Q: What surface of the target does this antibody cover?

A: A mostly helical face of a nucleotidyltransferase from Bacteroides reticulotermitis, where acidic side chains and lysines mix with a few hydrophobic ones. All structures and binding outcomes here are computed, not measured.

Q: The target sequence is: MDKSKMKLITKLFEDIIEFNATHATDLFFGYCPHIRAVWFRGFAGGWNYKNDSPDLDFTFYYDGALASNPEKLNEVYKYMEDSK

The starting antibody Fv, numbered sequentially along each chain, is: VH: EVQLQESGPSLVKPSQTLSLTCSVTGDSITRNYWSWIRKFPGNKLEYMGYISALGRTDYHPSLKSRISITRDTSKNQYYLQLNSVTTEDTATYYCARTFRFYWGQGTSVTVSS VL: DIVLTQSPATLSVTPGDSVSLSCRASQSILLGIHWYQQKSHESPRLLIKYTSELNSGIPSRFSGSGSGTDFTLSINSVETEDFGMYFCQQADYSDPTFGGGTKLEIK

Predicted starting complex, target first:
Amino acid sequence: MDKSKMKLITKLFEDIIEFNATHATDLFFGYCPHIRAVWFRGFAGGWNYKNDSPDLDFTFYYDGALASNPEKLNEVYKYMEDSK
Amino acid sequence: EVQLQESGPSLVKPSQTLSLTCSVTGDSITRNYWSWIRKFPGNKLEYMGYISALGRTDYHPSLKSRISITRDTSKNQYYLQLNSVTTEDTATYYCARTFRFYWGQGTSVTVSS
Amino acid sequence: DIVLTQSPATLSVTPGDSVSLSCRASQSILLGIHWYQQKSHESPRLLIKYTSELNSGIPSRFSGSGSGTDFTLSINSVETEDFGMYFCQQADYSDPTFGGGTKLEIK
Repeated sequence: MDKSKMKLITKLFEDIIEFNATHATDLFFGYCPHIRAVWFRGFAGGWNYKNDSPDLDFTFYYDGALASNPEKLNEVYKYMEDSK
Repeated sequence: EVQLQESGPSLVKPSQTLSLTCSVTGDSITRNYWSWIRKFPGNKLEYMGYISALGRTDYHPSLKSRISITRDTSKNQYYLQLNSVTTEDTATYYCARTFRFYWGQGTSVTVSS
Repeated sequence: DIVLTQSPATLSVTPGDSVSLSCRASQSILLGIHWYQQKSHESPRLLIKYTSELNSGIPSRFSGSGSGTDFTLSINSVETEDFGMYFCQQADYSDPTFGGGTKLEIK
């Protein structure tokens, strides 16, 4: 992962942590180095046994032949902006 | 709807501290990021820094030695302190919510003797 | 820091003209940019977010495009209420720098 993408993804994780502390929505994220990806799952109103279908389910491949366009990370910021 | 309103002195003497207040209605300052932005004569905008939902601050490197952003959650207000001002700090100061970019009306501050 | 250079500095037009405003970055922008309008004695108003997404309540005559280092705000058939300053801002929240602005004025 190049330095620019690392800075961007690190800031996004920090922003998600801040978001989760202050919103009912639960936004999960993870780092999968073996496939060179980060992933995001959002659950409006919070995750529980009755609400276990995400309304955001997104994987971002940060390098390799199938690397995602970095602007796709804006979908996560838009999700946070639209959430209650 | 979210509204932000700046208040504070319109004139500050060189070497003194500029202190501004942002009063927020329609949202809690314990949610989202709350920033200060200024516009210089000549229309250049400068992002100064923010205070986060959890009370963490991050400042533009050029201002880090003399800026402080604080808050009072019981009043739903956040504050700018800019130390050791010079005439180059003359600007219109805006408070803003980072996400959805709600801006205050702006307050004009002149630094002169 | 990334420098955003807007051009032209001033653009003089007649209502009904179609115009394009440029925002050029000193290095590649990963998340794109936001565009703001500021009329005299008003606070900035968000027009376009994330390069091309029209903000709620903004007329469809506004559009945004670009990638990498080159970004454009287009106004299709300028109306009298469109005159004022236009700013671009980097969408990367770790480095939210602004361009120097373009003044759109009546010819």

Is it true that heavy-chain Y33K/L54R with light-chain E53W/Y93I would leave binding unaffected?

A: No, predicted binding drops sharply. Originally, heavy-chain Tyr33 hydrogen-bonds to target Asp15, and heavy-chain Leu54 rests against target Glu18 and Ala21. Light-chain Glu53 forms a salt bridge with target Lys78, while light-chain Tyr93 meets target Tyr77 and Glu81. The variant cannot be placed reliably, so its contacts are unknown.

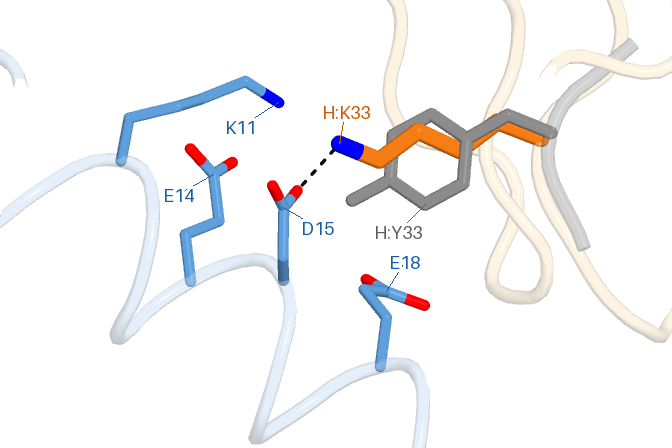
Heavy-chain Y33K is shown with the old side chain gray, the new one orange, and target Lys11, Glu14, Asp15 and Glu18 blue. Here and below, any dashes link polar atoms that lie close in one sampled model; some don't hold up in repeat predictions, and the text doesn't count them.

Q: True or false: heavy-chain R31S/N32Y with light-chain G32P/D92T would cost the starting design some binding.

A: True, much of the predicted binding is lost. The original residues touch the target lightly at most, and the variant's pose is uncertain, so contacts don't explain it. Proline in place of flexible glycine may strain the light-chain loop.

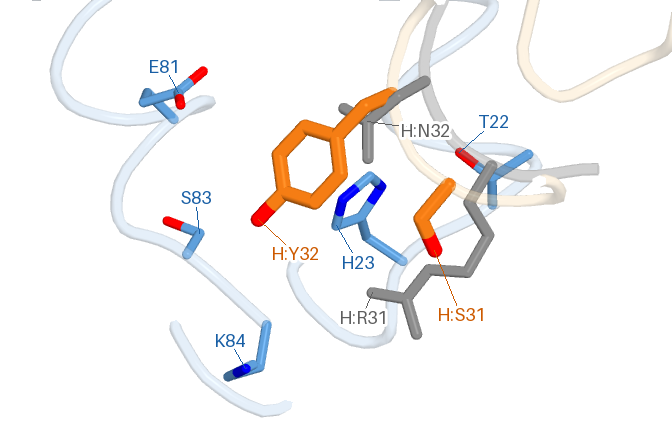
Heavy-chain R31S/N32Y appears beside target Thr22, His23, Glu81, Ser83 and Lys84.

Q: How does heavy-chain R56N with light-chain Y50V/E53F look for binding?

A: Poor; modelled binding falls below the start. Heavy-chain Arg56 forms salt bridges with target Glu14 and Glu18, which neutral asparagine cannot do. The step also removes the light-chain Tyr50 ring and the charge paired with target Lys78. Any of these could matter, and no dependable pose emerges.

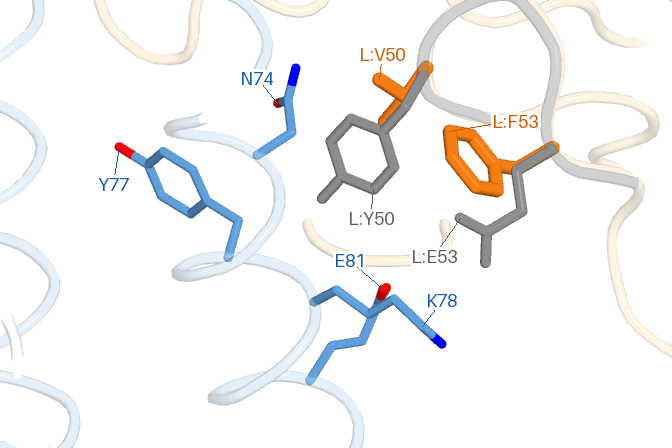
Light-chain Y50V/E53F is drawn with target Asn74, Tyr77, Lys78 and Glu81.

Q: Would heavy-chain Y50L with light-chain L31G/G32A/S94K leave binding unaffected?

A: No, it is expected to fall far below the start. Heavy-chain Tyr50 and light-chain Ser94 both contact target Lys11, and light-chain Leu31 nestles against target Leu8 and Asn74. The new arrangement is unclear, but glycine probably forfeits that packing, and the added lysine may repel target Lys11.

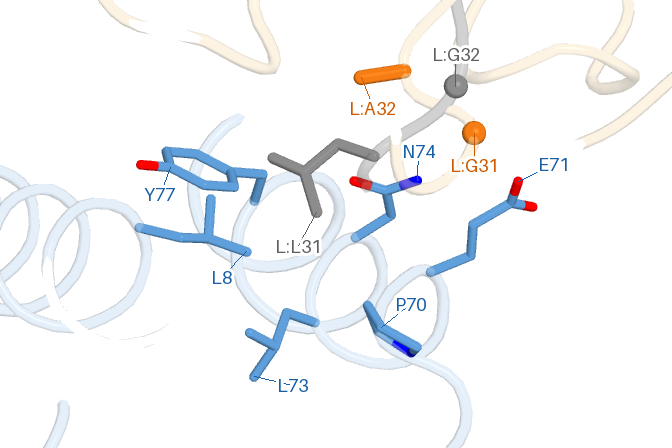
Light-chain L31G/G32A is laid onto the earlier pose, near target Leu8, Glu71 and Asn74.

Q: True or false: light-chain G32P/D92T/Y93W would cost some binding.

A: True, predicted binding is weaker than at the start. Light-chain Gly32 and Asp92 only graze the target, whereas light-chain Tyr93 lies against target Tyr77 and hydrogen-bonds to Glu81. Without a trustworthy pose, neither the bulkier ring nor the proline can be singled out.

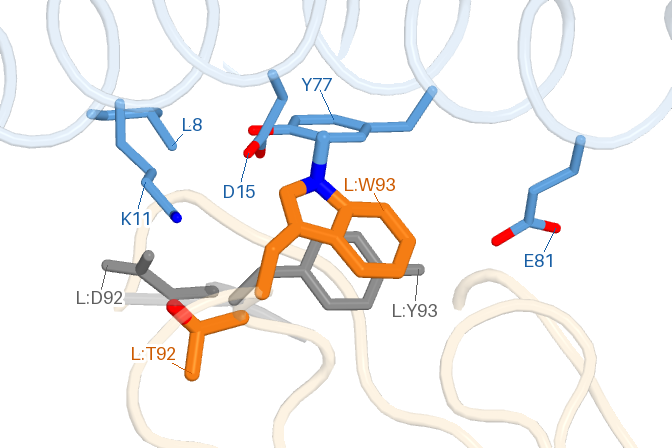
Light-chain D92T/Y93W is shown with target Leu8, Lys11, Asp15, Tyr77 and Glu81.

Q: How does light-chain Y50D look on its own?

A: Poor; computed binding deteriorates, and the start remains the best design so far. This tyrosine spreads across target Asn74, Tyr77, Lys78 and Glu81, hydrogen-bonding to the last. Aspartate's placement is uncertain, but it is presumably too small to cover that patch, and target Glu81 may repel it.

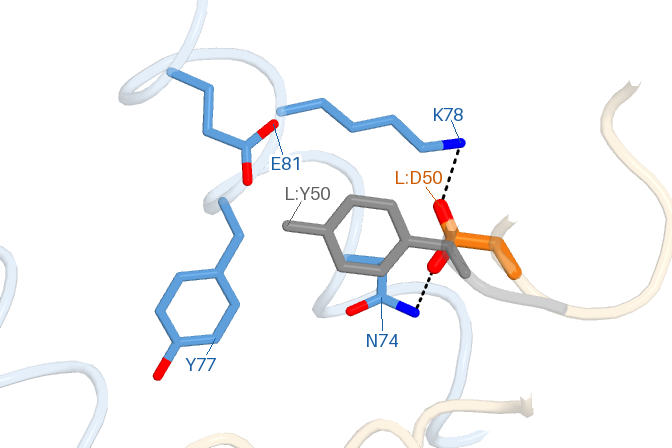
Light-chain Y50D appears with target Asn74, Tyr77, Lys78 and Glu81.

Q: Is it true that heavy-chain N32Y with light-chain S52N/E53T/Y93D would leave binding unaffected?

A: No, predicted binding rises, and all four replacements carry forward. Heavy-chain Tyr32 now brushes target His23 and Ser83, and neighbouring heavy-chain Arg31 gains packing and a hydrogen bond with that histidine. Light-chain Thr53 holds target Lys78 by a hydrogen bond in place of the salt bridge. Light-chain position 52 still has no steady contact, and light-chain Asp93 gives up the tyrosine's contacts, which therefore seem dispensable here. No single replacement can take the credit.

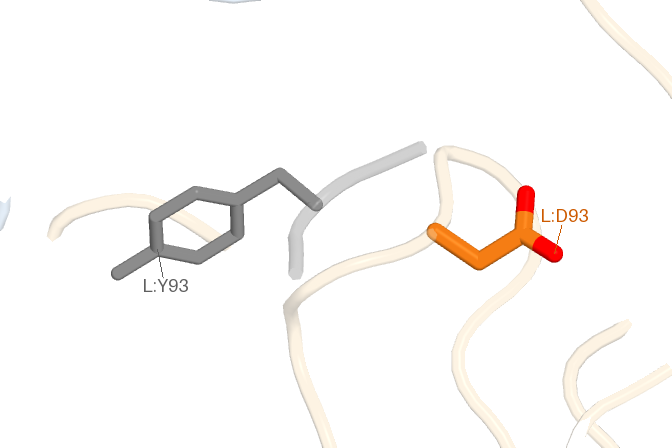
Light-chain Y93D is shown with the old binder laid onto the new pose.

Q: True or false: adding light-chain I29A would cost some binding.

A: False; modelled binding improves, making this the best design so far. Neither side chain keeps contact with the target, so the effect is probably indirect, with the smaller residue letting the loops settle differently. Light-chain Thr51 gains a hydrogen bond to target Glu71, while heavy-chain Tyr50 loses its bond to target Lys11 and light-chain Leu30 leaves target Ser4.

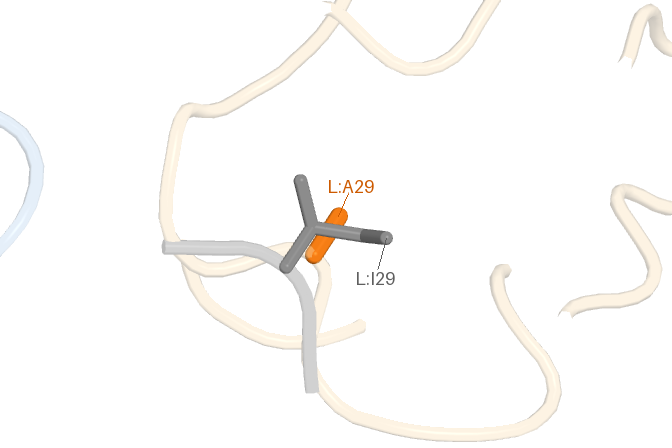
Light-chain I29A is shown with no target residue close enough to draw.

Q: How does heavy-chain S52D/R100L with light-chain G32T look?

A: Very poor; predicted binding falls far below the best design so far. Heavy-chain Ser52 hydrogen-bonds to target Glu18, so aspartate there would likely bring two negative charges together. The other two positions make only glancing contact beforehand. The variant has no reliable pose to confirm the repulsion.

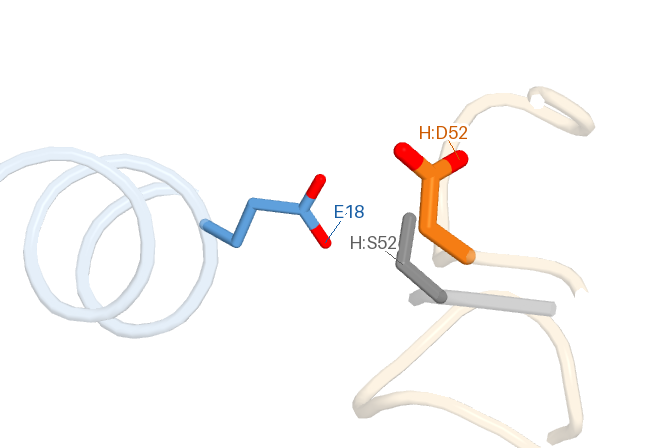
Heavy-chain S52D is laid onto the earlier pose beside target Glu18.

Q: Would heavy-chain R31F/Y33Q/F99D/F101L leave binding unaffected?

A: No, computed binding drops steeply. Heavy-chain Phe31 leans on target Thr22 but lacks arginine's hydrogen bonds to that residue's backbone and to target His23. Heavy-chain Gln33 only skims target Asp15 and Glu18, where tyrosine packs and hydrogen-bonds. Heavy-chain Asp99 loses the ring's packing against target Tyr77 and Glu81, and heavy-chain Leu101 loses a faint contact. These losses plausibly add up.

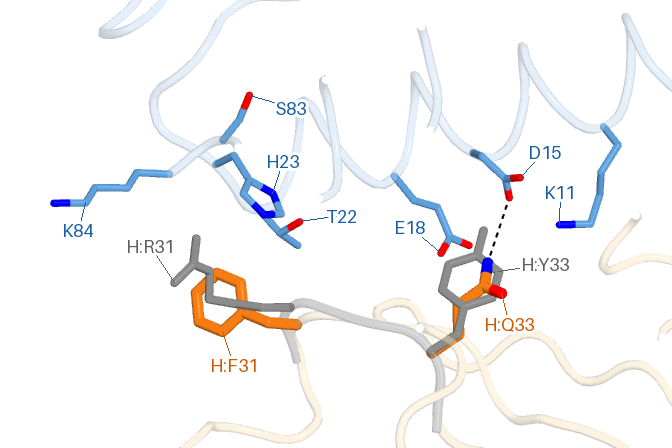
Heavy-chain R31F/Y33Q appears with target residues including Asp15, Glu18, Thr22 and His23.

Q: True or false: heavy-chain R31A/Y33N with light-chain L31H would cost some binding.

A: True, the predicted loss is large. The same two heavy-chain hydrogen-bonding side chains go again, and a more polar histidine replaces the leucine against target Leu8 and Asn74. The new contacts cannot be assigned with confidence.

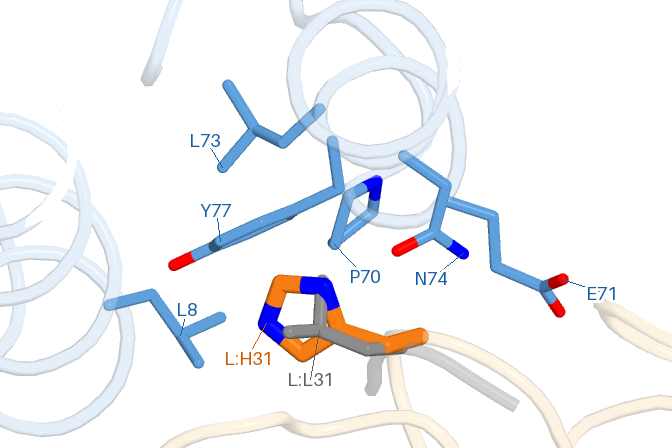
Light-chain L31H is laid onto the earlier pose, near target Leu8, Leu73 and Asn74.

Q: How does heavy-chain F99Y/R100F with light-chain I33V/D93Q look?

A: Unremarkable, with predicted binding about unchanged, so the step is not kept. Heavy-chain Tyr99 trades packing against target Tyr77 and Glu81 for a hydrogen bond to target Asp15, while light-chain Gln93 picks up target Tyr77. The other two new residues make no steady contact. Heavy-chain Tyr50 regains its bond to target Lys11, and light-chain Asp92 settles against target Leu8. Gains and losses may cancel.

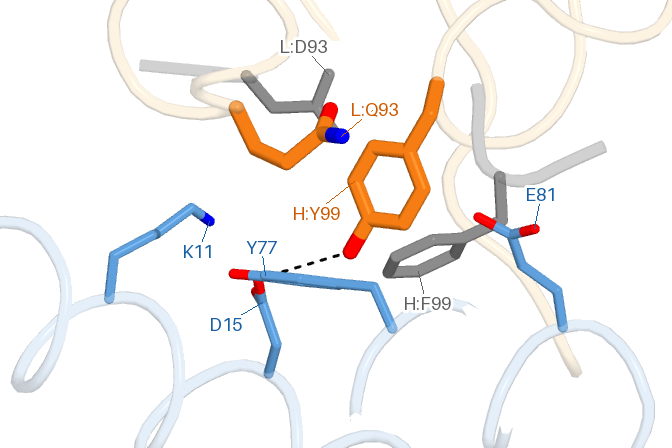
Heavy-chain F99Y and light-chain D93Q are drawn with target Lys11, Asp15, Tyr77 and Glu81.

Q: Is it true that heavy-chain S52T with light-chain T53L/D92K would leave binding unaffected?

A: No, modelled binding drops sharply. Light-chain Leu53 still touches target Lys78 but lacks threonine's hydrogen bond, and light-chain Thr51 loses its bond to target Glu71. Yet heavy-chain Thr52 keeps the bond to target Glu18, and light-chain Lys92 gains packing against target Leu8. The lost bonds may contribute, though they hardly explain so large a fall.

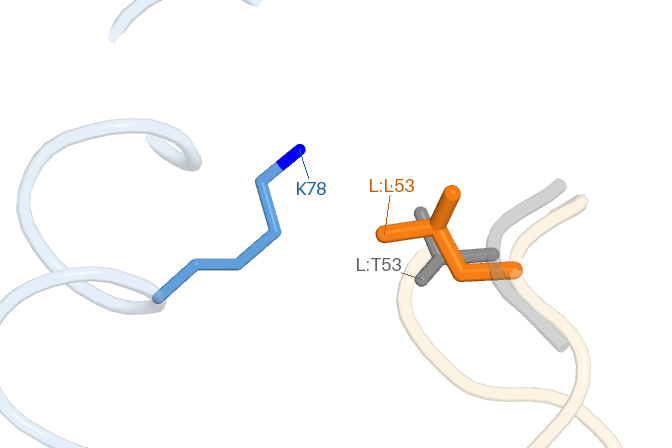
Light-chain T53L is shown beside target Lys78.

Q: True or false: heavy-chain T30E/R56V with light-chain Y50S/D92N would cost some binding.

A: True, predicted binding declines. Heavy-chain Val56 loses the salt bridges to target Glu14 and Glu18, light-chain Ser50 reaches only target Asn74, and light-chain Thr53 lets go of target Lys78. The other two replacements stay peripheral. Contacts gained elsewhere, with target Ser4, Lys11 and Tyr77, apparently fail to compensate.

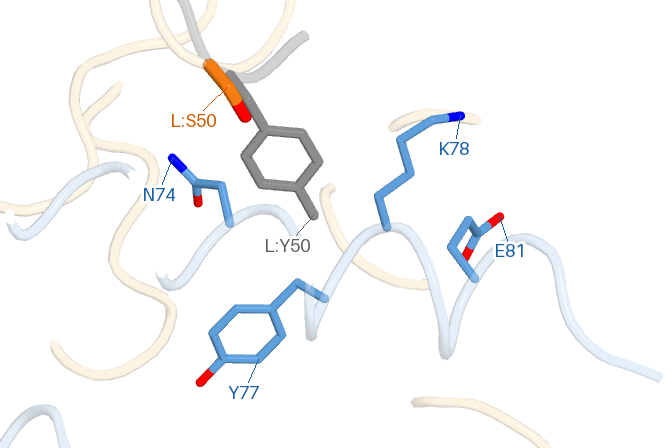
Light-chain Y50S appears with target Asn74, Tyr77, Lys78 and Glu81.

Q: How does heavy-chain D58S/T98Q/F101G look?

A: Promising: predicted binding improves on the best design so far, and the replacements are kept. Of the old residues, only heavy-chain Phe101 even grazes the target, at Glu81, and none of the new ones makes steady contact. Contacts don't explain the gain; altered loop shape is one possibility.

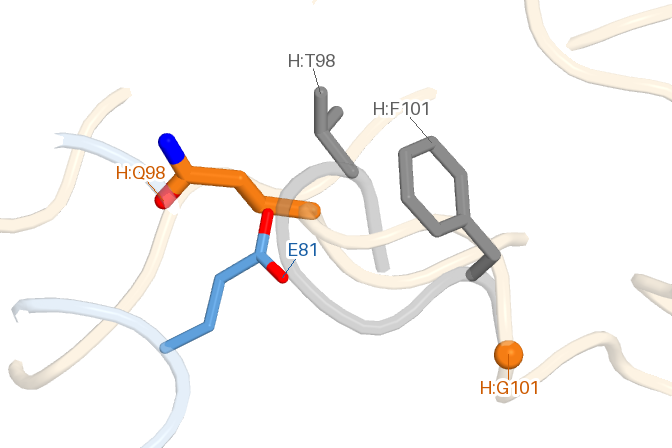
Heavy-chain T98Q/F101G is drawn with target Glu81.

Q: Which design comes out best overall?

A: The one carrying heavy-chain N32Y/D58S/T98Q/F101G and light-chain I29A/S52N/E53T/Y93D. Its predicted binding is far better than the start's, with moderate confidence in the modelled interface. Its sequence is: VH: EVQLQESGPSLVKPSQTLSLTCSVTGDSITRYYWSWIRKFPGNKLEYMGYISALGRTSYHPSLKSRISITRDTSKNQYYLQLNSVTTEDTATYYCARQFRGYWGQGTSVTVSS VL: DIVLTQSPATLSVTPGDSVSLSCRASQSALLGIHWYQQKSHESPRLLIKYTNTLNSGIPSRFSGSGSGTDFTLSINSVETEDFGMYFCQQADDSDPTFGGGTKLEIK

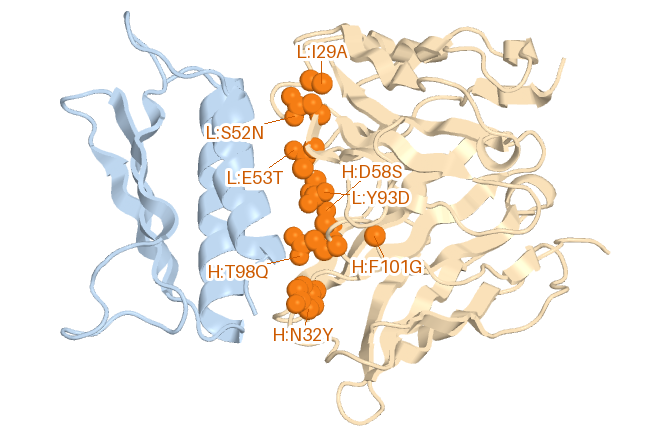
The final complex shows the target in pale blue and the binder in pale orange, with side chains that differ from the start as orange spheres.

Q: So what does this target want from a binder?

A: On the heavy chain, the predictions favor partners for the target's acidic patch: positively charged Arg56 for target Glu14 and Glu18, aromatic Tyr33 for target Asp15, and the small hydroxyl of Ser52 for target Glu18, which the backbone of heavy-chain Ala53 and Leu54 also holds. Heavy-chain Arg31 hydrogen-bonds to target His23 and the backbone of target Thr22 and Lys84, and an aromatic ring suits heavy-chain position 99.

On the light chain, they favor hydrophobic Leu30 and Leu31 against target Leu8, the broad Tyr50 ring along the helix from target Asn74 to Glu81, and hydrogen-bonding Thr51 and Thr53 for target Glu71 and Lys78. Light-chain Lys49 adds a salt bridge to target Glu81.

They disfavor shrinking these anchors, removing their hydrogen bonds, or placing acids beside target Glu18 or Glu81, although among the anchors only light-chain Tyr50 is replaced on its own. The favored steps mostly change residues at the edge of the interface or outside it, leaving its core in place.